An aspartate stood out on the binding site of the DUF4097 domain-containing protein from Brachyspira hyodysenteriae, placing a negative charge at the end of a series of loops rich in glycine and threonine. A helical minibinder of 72 residues was modelled across these loops and the adjoining strands.

Target sequence: MKKIIIILLSIIYFNQIYSQTSNLISKELLKFNNIKSISVLADIGNIEVKKSDKNLIYIENVIYDWIKTENNDGVLKISYKVPNPQSIKNMNTSKHKIIVMVSDNIKENHFNAGTCNLIIYDFNCNNLFLSSGTGNININNVNTDSLIIEAGTGKVNANNLKVNNNTEIHIGTGDITLNCEVYNKIFLEGDTGNVTMNINGNKNDYSVNGESFVRKIFVNGEITKSEFFEYEFRNSGRIKPNRDMIKQYNNTKNIINIDGSIGNIYINFKK

Starting binder: VTYEDLERAAEAVREGERGAMRRLYKAVKRYLRERGVESPSAEVFRDLVYLSLVPPGSPFTEESVRAIIRSA

Co-folded model of the target and the binder:
Amino acid sequence: MKKIIIILLSIIYFNQIYSQTSNLISKELLKFNNIKSISVLADIGNIEVKKSDKNLIYIENVIYDWIKTENNDGVLKISYKVPNPQSIKNMNTSKHKIIVMVSDNIKENHFNAGTCNLIIYDFNCNNLFLSSGTGNININNVNTDSLIIEAGTGKVNANNLKVNNNTEIHIGTGDITLNCEVYNKIFLEGDTGNVTMNINGNKNDYSVNGESFVRKIFVNGEITKSEFFEYEFRNSGRIKPNRDMIKQYNNTKNIINIDGSIGNIYINFKK
Amino acid sequence: VTYEDLERAAEAVREGERGAMRRLYKAVKRYLRERGVESPSAEVFRDLVYLSLVPPGSPFTEESVRAIIRSA
């Protein structure tokens, strides 16, 4: 009798595990046309966004019932929402993926990867808003008029990025590394970690203003702003009050404002 | 800052509100400071941000937050 009960419990347990994994769906979710705005908001899973010859959303290894889509007069919204924490207890949530393929230029774009990575490449648009809670944001070959990045923890990496009018990057913890062409207004805020910005442009076209509570701002390897004693912070763990900064203003069109508190900031101009 | 404040901030992030992720990060930092964690490691920040982004329910509790803080 006990052996039969153990066998039955093992069969029930196996069927529950198998049923849960068989609920993962990989397919074309939808095709779209003539949209003004797209948003993809995912509690879990990676988001990949790319230029393509087609306008479609593909899903990989997702729970289909957790996907919601709406399209109201060309405002396309896709959400992937976890209904309760027990639903993901034994999942490898980083294997879940939403792939956005775009052939058109969409004016307003919002991609939020709550707990995993956000990757965007070969993408052109007017307004781009990227957010991630606990993953990395990777940007490659992107051209936009306005870029806003809001990251909790993790890294922001960009290669071959062009932003024509407005760049805002906010990160809590982690490093920011940008290899970019950026114009007009640039704002970078980081709490913990280093910021490296490699700008394809002439130093004389830029004004760099900013403060760091405990670290230094370097422009082409030279210190341009005054900060706290780096030694005192490292050895005492005590955070000093913010100090006034010497602004360098060259009456330029391109203005970089930096608010970093703990990491070093490196701004490097290629010419 | 309370556990419920963190949950509300995380919901704003899941709804895609602009500025919400920055506010959640600051709320986590303040929550830790009020509990005596002035200079938490990057891993402690990440674990708390992660836990607060999971929808409300049994895995994210004040006790599990305290366990994370003690391990730091």

All structures, and all judgments of whether an edit raised, lowered or preserved binding, were computed rather than measured.

That aspartate, target Asp191, met the binder's Tyr25 and Lys29. Binder Met21 lay over target Gly133 and Gly152, while the binder's third helix covered target Thr115, Thr134 and Thr153. Each mutant was made from the parent sequence, meaning the best design so far, initially the starting binder.

Bearing the Tyr50→Asn edit, the binder was predicted to bind far less strongly. In the third helix, Tyr50 had rested against target Thr115, and with asparagine no reliable complex emerged. A small polar amide probably could not replace the ring's broad packing surface.

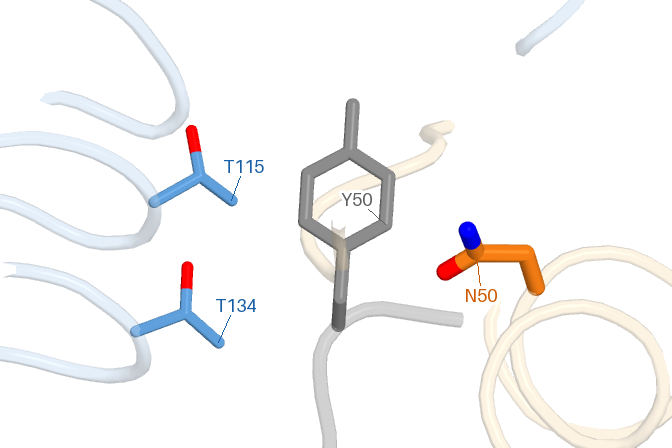
Tyr50→Asn laid onto the parent pose, with the old side chain gray, the new one orange, and target Thr115 and Thr134 blue. These views use one predicted model apiece and draw its polar contacts as dashes; the text goes by what most predictions agree on, which may be fewer bonds.

For predicted binding, Val49→Tyr was inconsequential. This third-helix position left target Gly133 and Thr134 for Thr115, and the binder shifted. Its Arg14 lost a backbone hydrogen bond to target Lys81, while its Arg14 and Glu15 gained salt bridges to target Asp43 and Lys77, respectively. Gains and losses apparently balanced, and the edit was not kept.

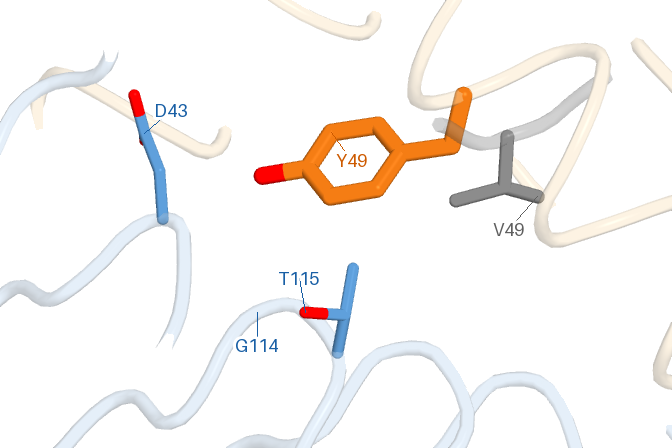
Val49→Tyr near target Asp43, Gly114 and Thr115, with the old binder laid onto the new pose.

After Ser58→Met, computed binding appeared unchanged. The loop serine had only grazed target Pro85, whereas methionine packed against it. The added contact brought no evident advantage, and serine stayed.

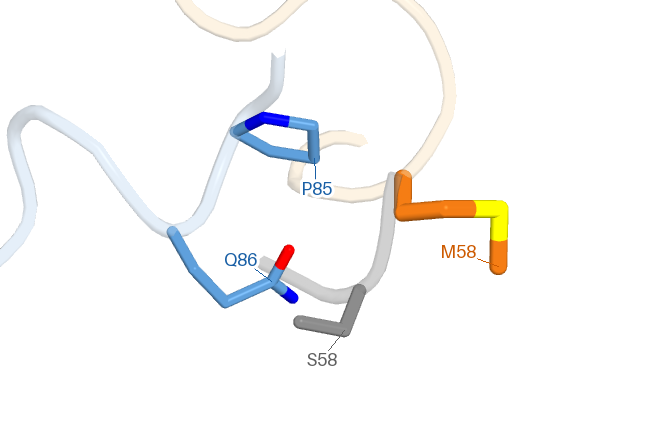
Ser58→Met beside target Pro85 and Gln86.

Against the target, the Tyr25→Arg form was predicted to perform far worse than the parent sequence. From the second helix, Tyr25 had both packed against and hydrogen-bonded to target Gly172, Thr173 and Asp191. The mutant could not be placed with confidence. Although arginine can pair with aspartate, its flexible chain was probably a poor substitute for a flat ring tipped with a hydroxyl.

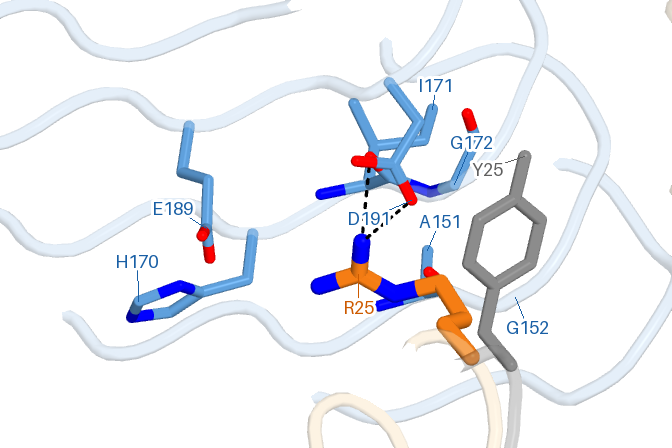
Tyr25→Arg among target His170, Gly172, Glu189 and Asp191.

Modelled binding by the Arg14→Leu mutant trailed that of the parent sequence by a wide margin. Arg14, in the first helix, had hydrogen-bonded through its backbone to target Lys81, and leucine left the binding position uncertain. Since leucine has the same backbone, that bond alone did not explain the loss.

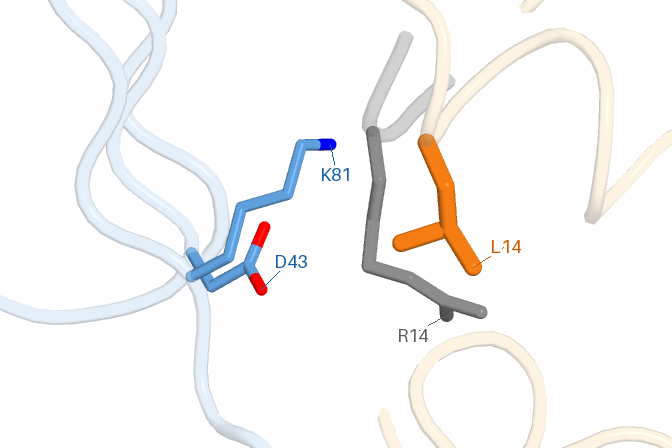
Arg14→Leu near target Asp43 and Lys81.

The Arg14→Met mutant was expected to bind far more weakly than the parent sequence. It yielded no dependable complex in which to trace the bond to target Lys81. With branched and unbranched hydrophobic residues both disfavored, arginine's charge may have mattered, perhaps through nearby target Asp43.

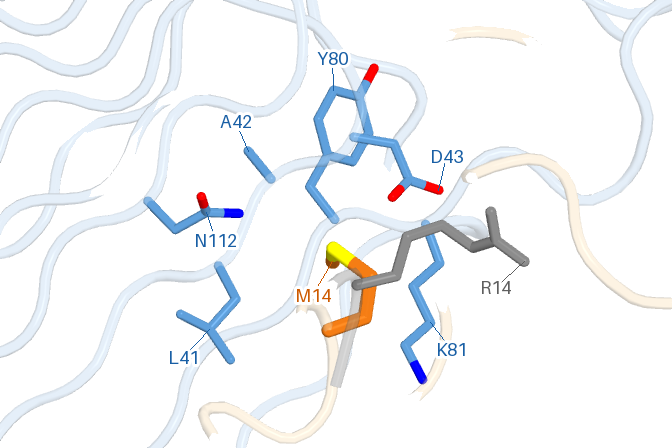
Arg14→Met with target Leu41, Asp43, Lys81 and Asn112.

Carrying Glu15→Leu, the binder was predicted to bind less strongly. The first-helix glutamate had brushed target Leu41 and Lys81, while leucine found no lasting partner. The binder moved, gaining contacts through Ser39 and Phe45 but losing the Val13 hydrogen bond to target Asn112 and the Arg18 contacts with target Ile148 and Glu168. Glutamate may therefore have helped to position this end of the helix.

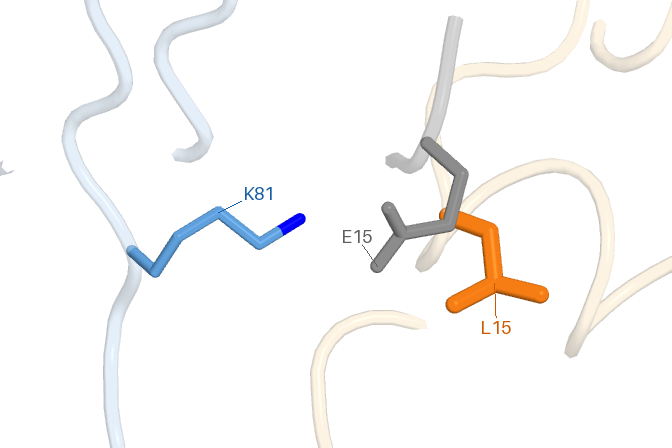
Glu15→Leu beside target Lys81.

For computed binding, Met21→Leu was very harmful. The second-helix methionine had fitted against target Gly133, Glu150, Ala151 and Gly152, and leucine gave no trustworthy arrangement. Glycines leave the backbone exposed, and a slender, flexible side chain probably followed that surface better than a branched one.

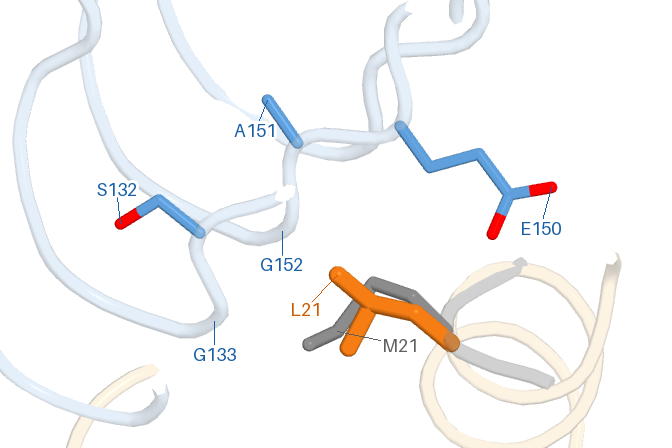
Met21→Leu over target Ser132, Gly133, Glu150, Ala151 and Gly152.

Following Arg18→Phe, predicted binding appeared reduced. This loop position still touched target Phe129, but lost its packing against Ile148 and its salt bridge to Glu168. Arginine seemingly suited this mixed patch by offering both a hydrocarbon stem and a charged tip.

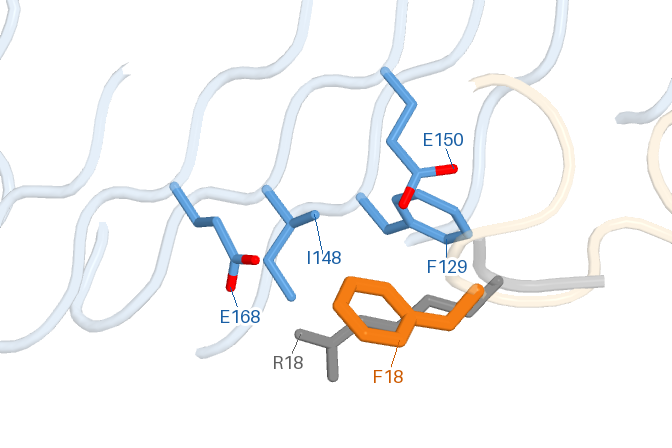
Arg18→Phe facing target Phe129, Ile148, Glu150 and Glu168.

The Arg8→Glu/Met21→Leu/Val54→Pro/Pro59→Ser form was predicted to perform far worse than the parent sequence. Binder Arg8 had lacked a steady partner, while Val54 and Pro59 had leaned on target Pro85. No convincing complex remained. Met21→Leu had been damaging alone and could have sufficed, so the other edits could not be judged.

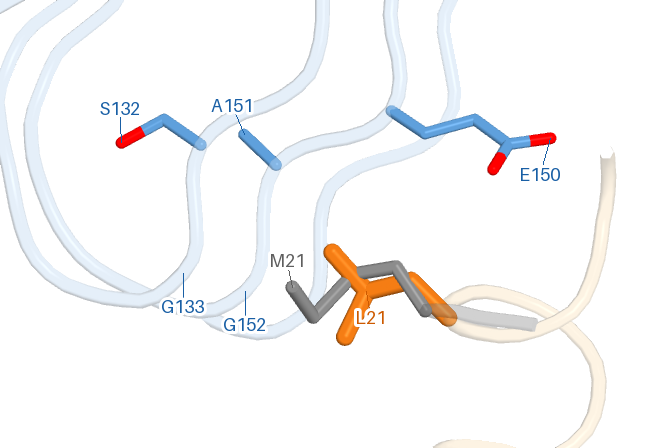
The Met21→Leu edit of this mutant, with target Gly133, Glu150, Ala151 and Gly152.

Computed binding by the Glu15→His/Arg22→Gly/Arg46→Leu/Val49→Thr mutant fell far short of that of the parent sequence. Binder Arg22 had lain against target His170, Arg46 against Thr134 and Thr153, and Val49 against Gly133 and Thr134. The mutant's placement was unresolved. Glycine may also have loosened the second helix, but no single edit could be blamed.

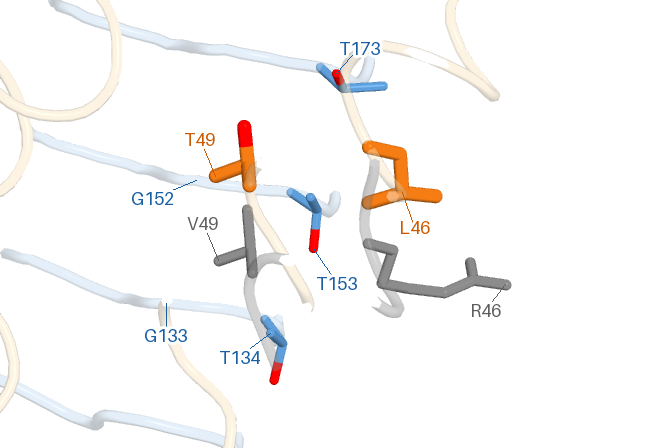
Arg46→Leu/Val49→Thr near target Gly133, Thr134, Gly152 and Thr153.

Compared with the parent sequence, still the starting binder, the Phe45→Met mutant was expected to bind more tightly. Both side chains at this third-helix position merely skimmed target Thr153 and Thr173, but binder Tyr25 now packed against Thr153. Methionine's flexibility may have let its neighbors settle. This mutant became the parent sequence.

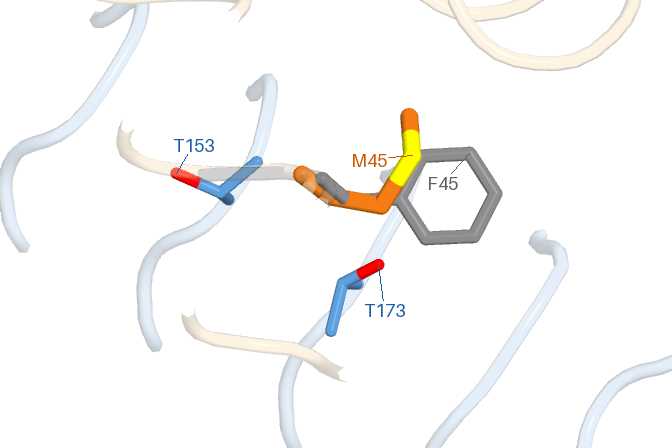
Phe45→Met beside target Thr153 and Thr173.

Bearing Val49→Met/Pro55→Gly/Phe60→Lys/Ser64→Glu, the binder was predicted to bind more strongly. Met49 exchanged valine's packing on target Thr134 and Thr153 for a lighter touch extending to Gly133 and Gly152. In the fourth helix, Lys60 newly reached target Gln86 and Lys89, despite the latter's like charge. Binder Gly55 grazed target Pro85 as proline had, and position 64 stayed without a steady contact. Elsewhere, binder Glu11 gained a salt bridge to target Lys81. The credit could not be divided, and all four edits were carried forward.

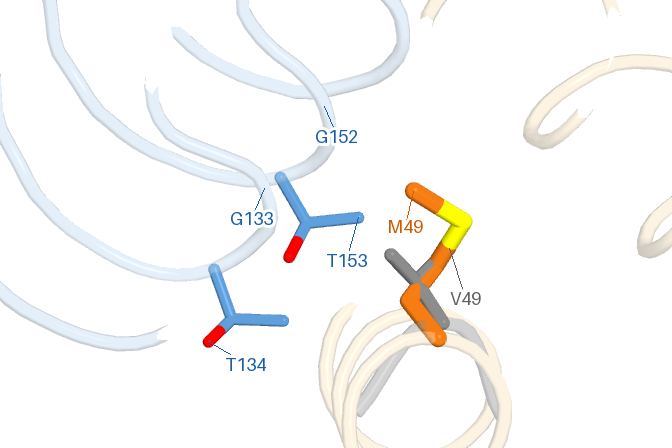
Val49→Met over target Gly133, Thr134, Gly152 and Thr153.

For modelled binding, Glu17→His/Met21→Tyr/Tyr50→Gln/Val54→Trp was severely harmful. Binder Tyr21 hydrogen-bonded to target Asn112 and Gly133 but gave up methionine's packing on Glu150 and Gly152, and binder Val13 lost its own bond to Asn112. Gln50 moved from target Thr115 to Thr134, Trp54 moved from target Ile88 to Val82, Asn84 and Pro85, and binder position 17 stayed marginal. The new contacts apparently did not repay those displaced.

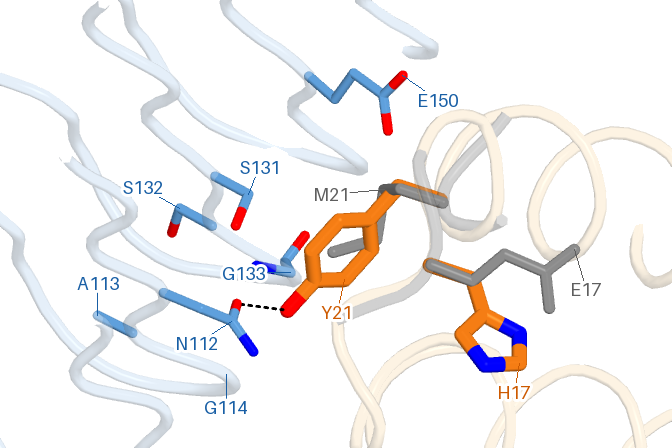
Glu17→His/Met21→Tyr with target Asn112, Ser131, Ser132, Gly133 and Glu150.

After Thr61→Phe, predicted binding seemed much the same. The fourth-helix threonine had scarcely reached target Pro85, and phenylalanine held no steady contact, as might be expected at the rim of an interface. Binder Met21 and Tyr25 picked up contacts elsewhere, but the parent sequence was retained.

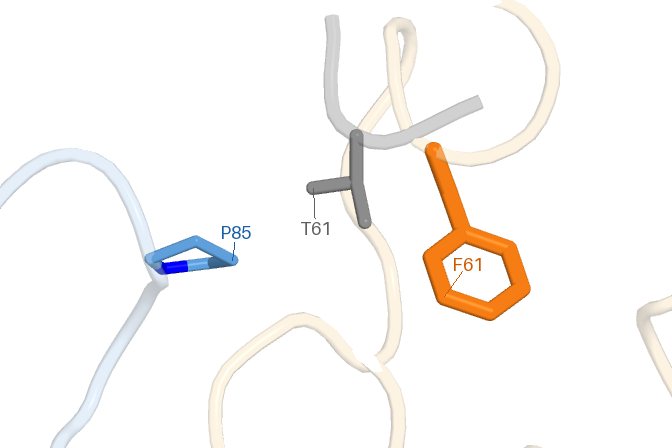
Thr61→Phe near target Pro85.

Against the target, the Glu15→Asp/Met21→Ile/Tyr25→Arg/Arg46→Pro form was computed to perform far worse than the parent sequence. Binder Asp15 preserved a salt bridge to target Lys81, and Arg25 formed one with target Asp191 but lost tyrosine's packing on Thr153 and Thr173. Ile21 no longer covered target Gly133 and Gly152. Pro46 traded target Thr134 for Thr153 and may have strained its helix. Although the edits were not separable, charge pairing seemed unable to offset the lost packing.

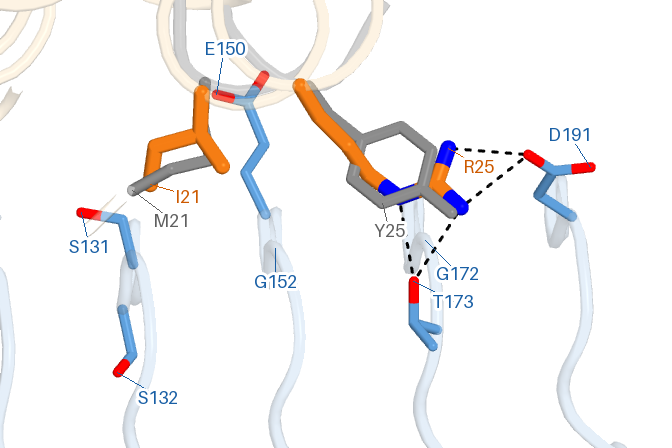
Met21→Ile/Tyr25→Arg with target Ser132, Glu150, Gly172, Thr173 and Asp191.

Predicted binding by the Ser52→Leu mutant surpassed that of the parent sequence. Neither side chain held a steady target contact. Nevertheless, binder Met21, Met49 and Pro56 gained packing on target Ala151, Thr153 and Pro83, respectively, while other contacts, including the salt bridge from binder Glu11, lapsed. Leucine favors helices more than serine does and may have steadied the third helix, though the contacts did not establish a cause. The edit was kept.

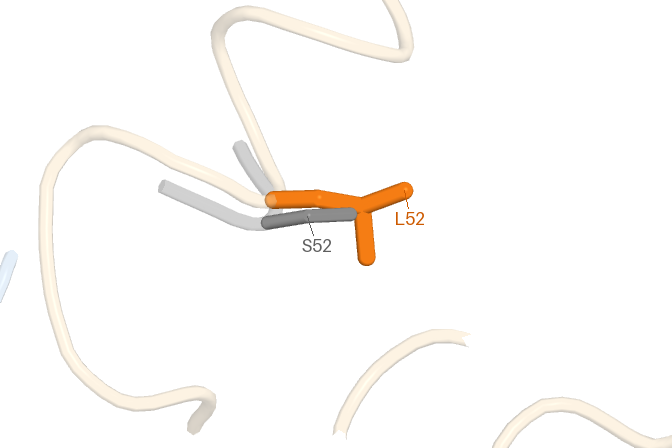
Ser52→Leu, with no target residue close enough to be drawn.

This mutant was the best design overall, and was predicted to bind far better than the starting binder. It carried Phe45→Met/Val49→Met/Ser52→Leu/Pro55→Gly/Phe60→Lys/Ser64→Glu, and its interface was modelled with confidence.

Final sequence: VTYEDLERAAEAVREGERGAMRRLYKAVKRYLRERGVESPSAEVMRDLMYLLLVGPGSPKTEEEVRAIIRSA

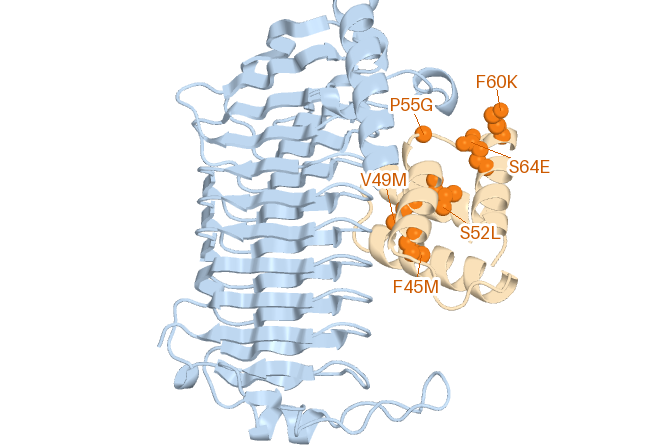
The whole final complex, with the target pale blue, the binder pale orange, and side chains that differ from the start as orange spheres.

Taken together, the predictions favored a binder that lay closely over the target's glycine and threonine loops. They preferred flexible Met21 over target Gly133 and Gly152, the ring and hydroxyl of Tyr25 at target Gly172, Thr173 and Asp191, and aromatic Tyr50 against target Thr115. Around this center, basic side chains met the target's acids: Arg18 paired with Glu168, Arg22 and Lys26 with Glu189, and Lys29 with Asp191, although only Arg18 among these was tested alone. In the first helix, Arg14 and Glu15 were preferred near target Asp43 and Lys81.

The predictions also favored methionine at binder position 45 and leucine at 52, neither of which made much direct contact, and supported the edits at 49, 55, 60 and 64 only as a group. They disfavored branching at binder position 21, arginine at 25, a small amide at 50, and hydrophobic replacements for the charged residues at 14, 15 and 18.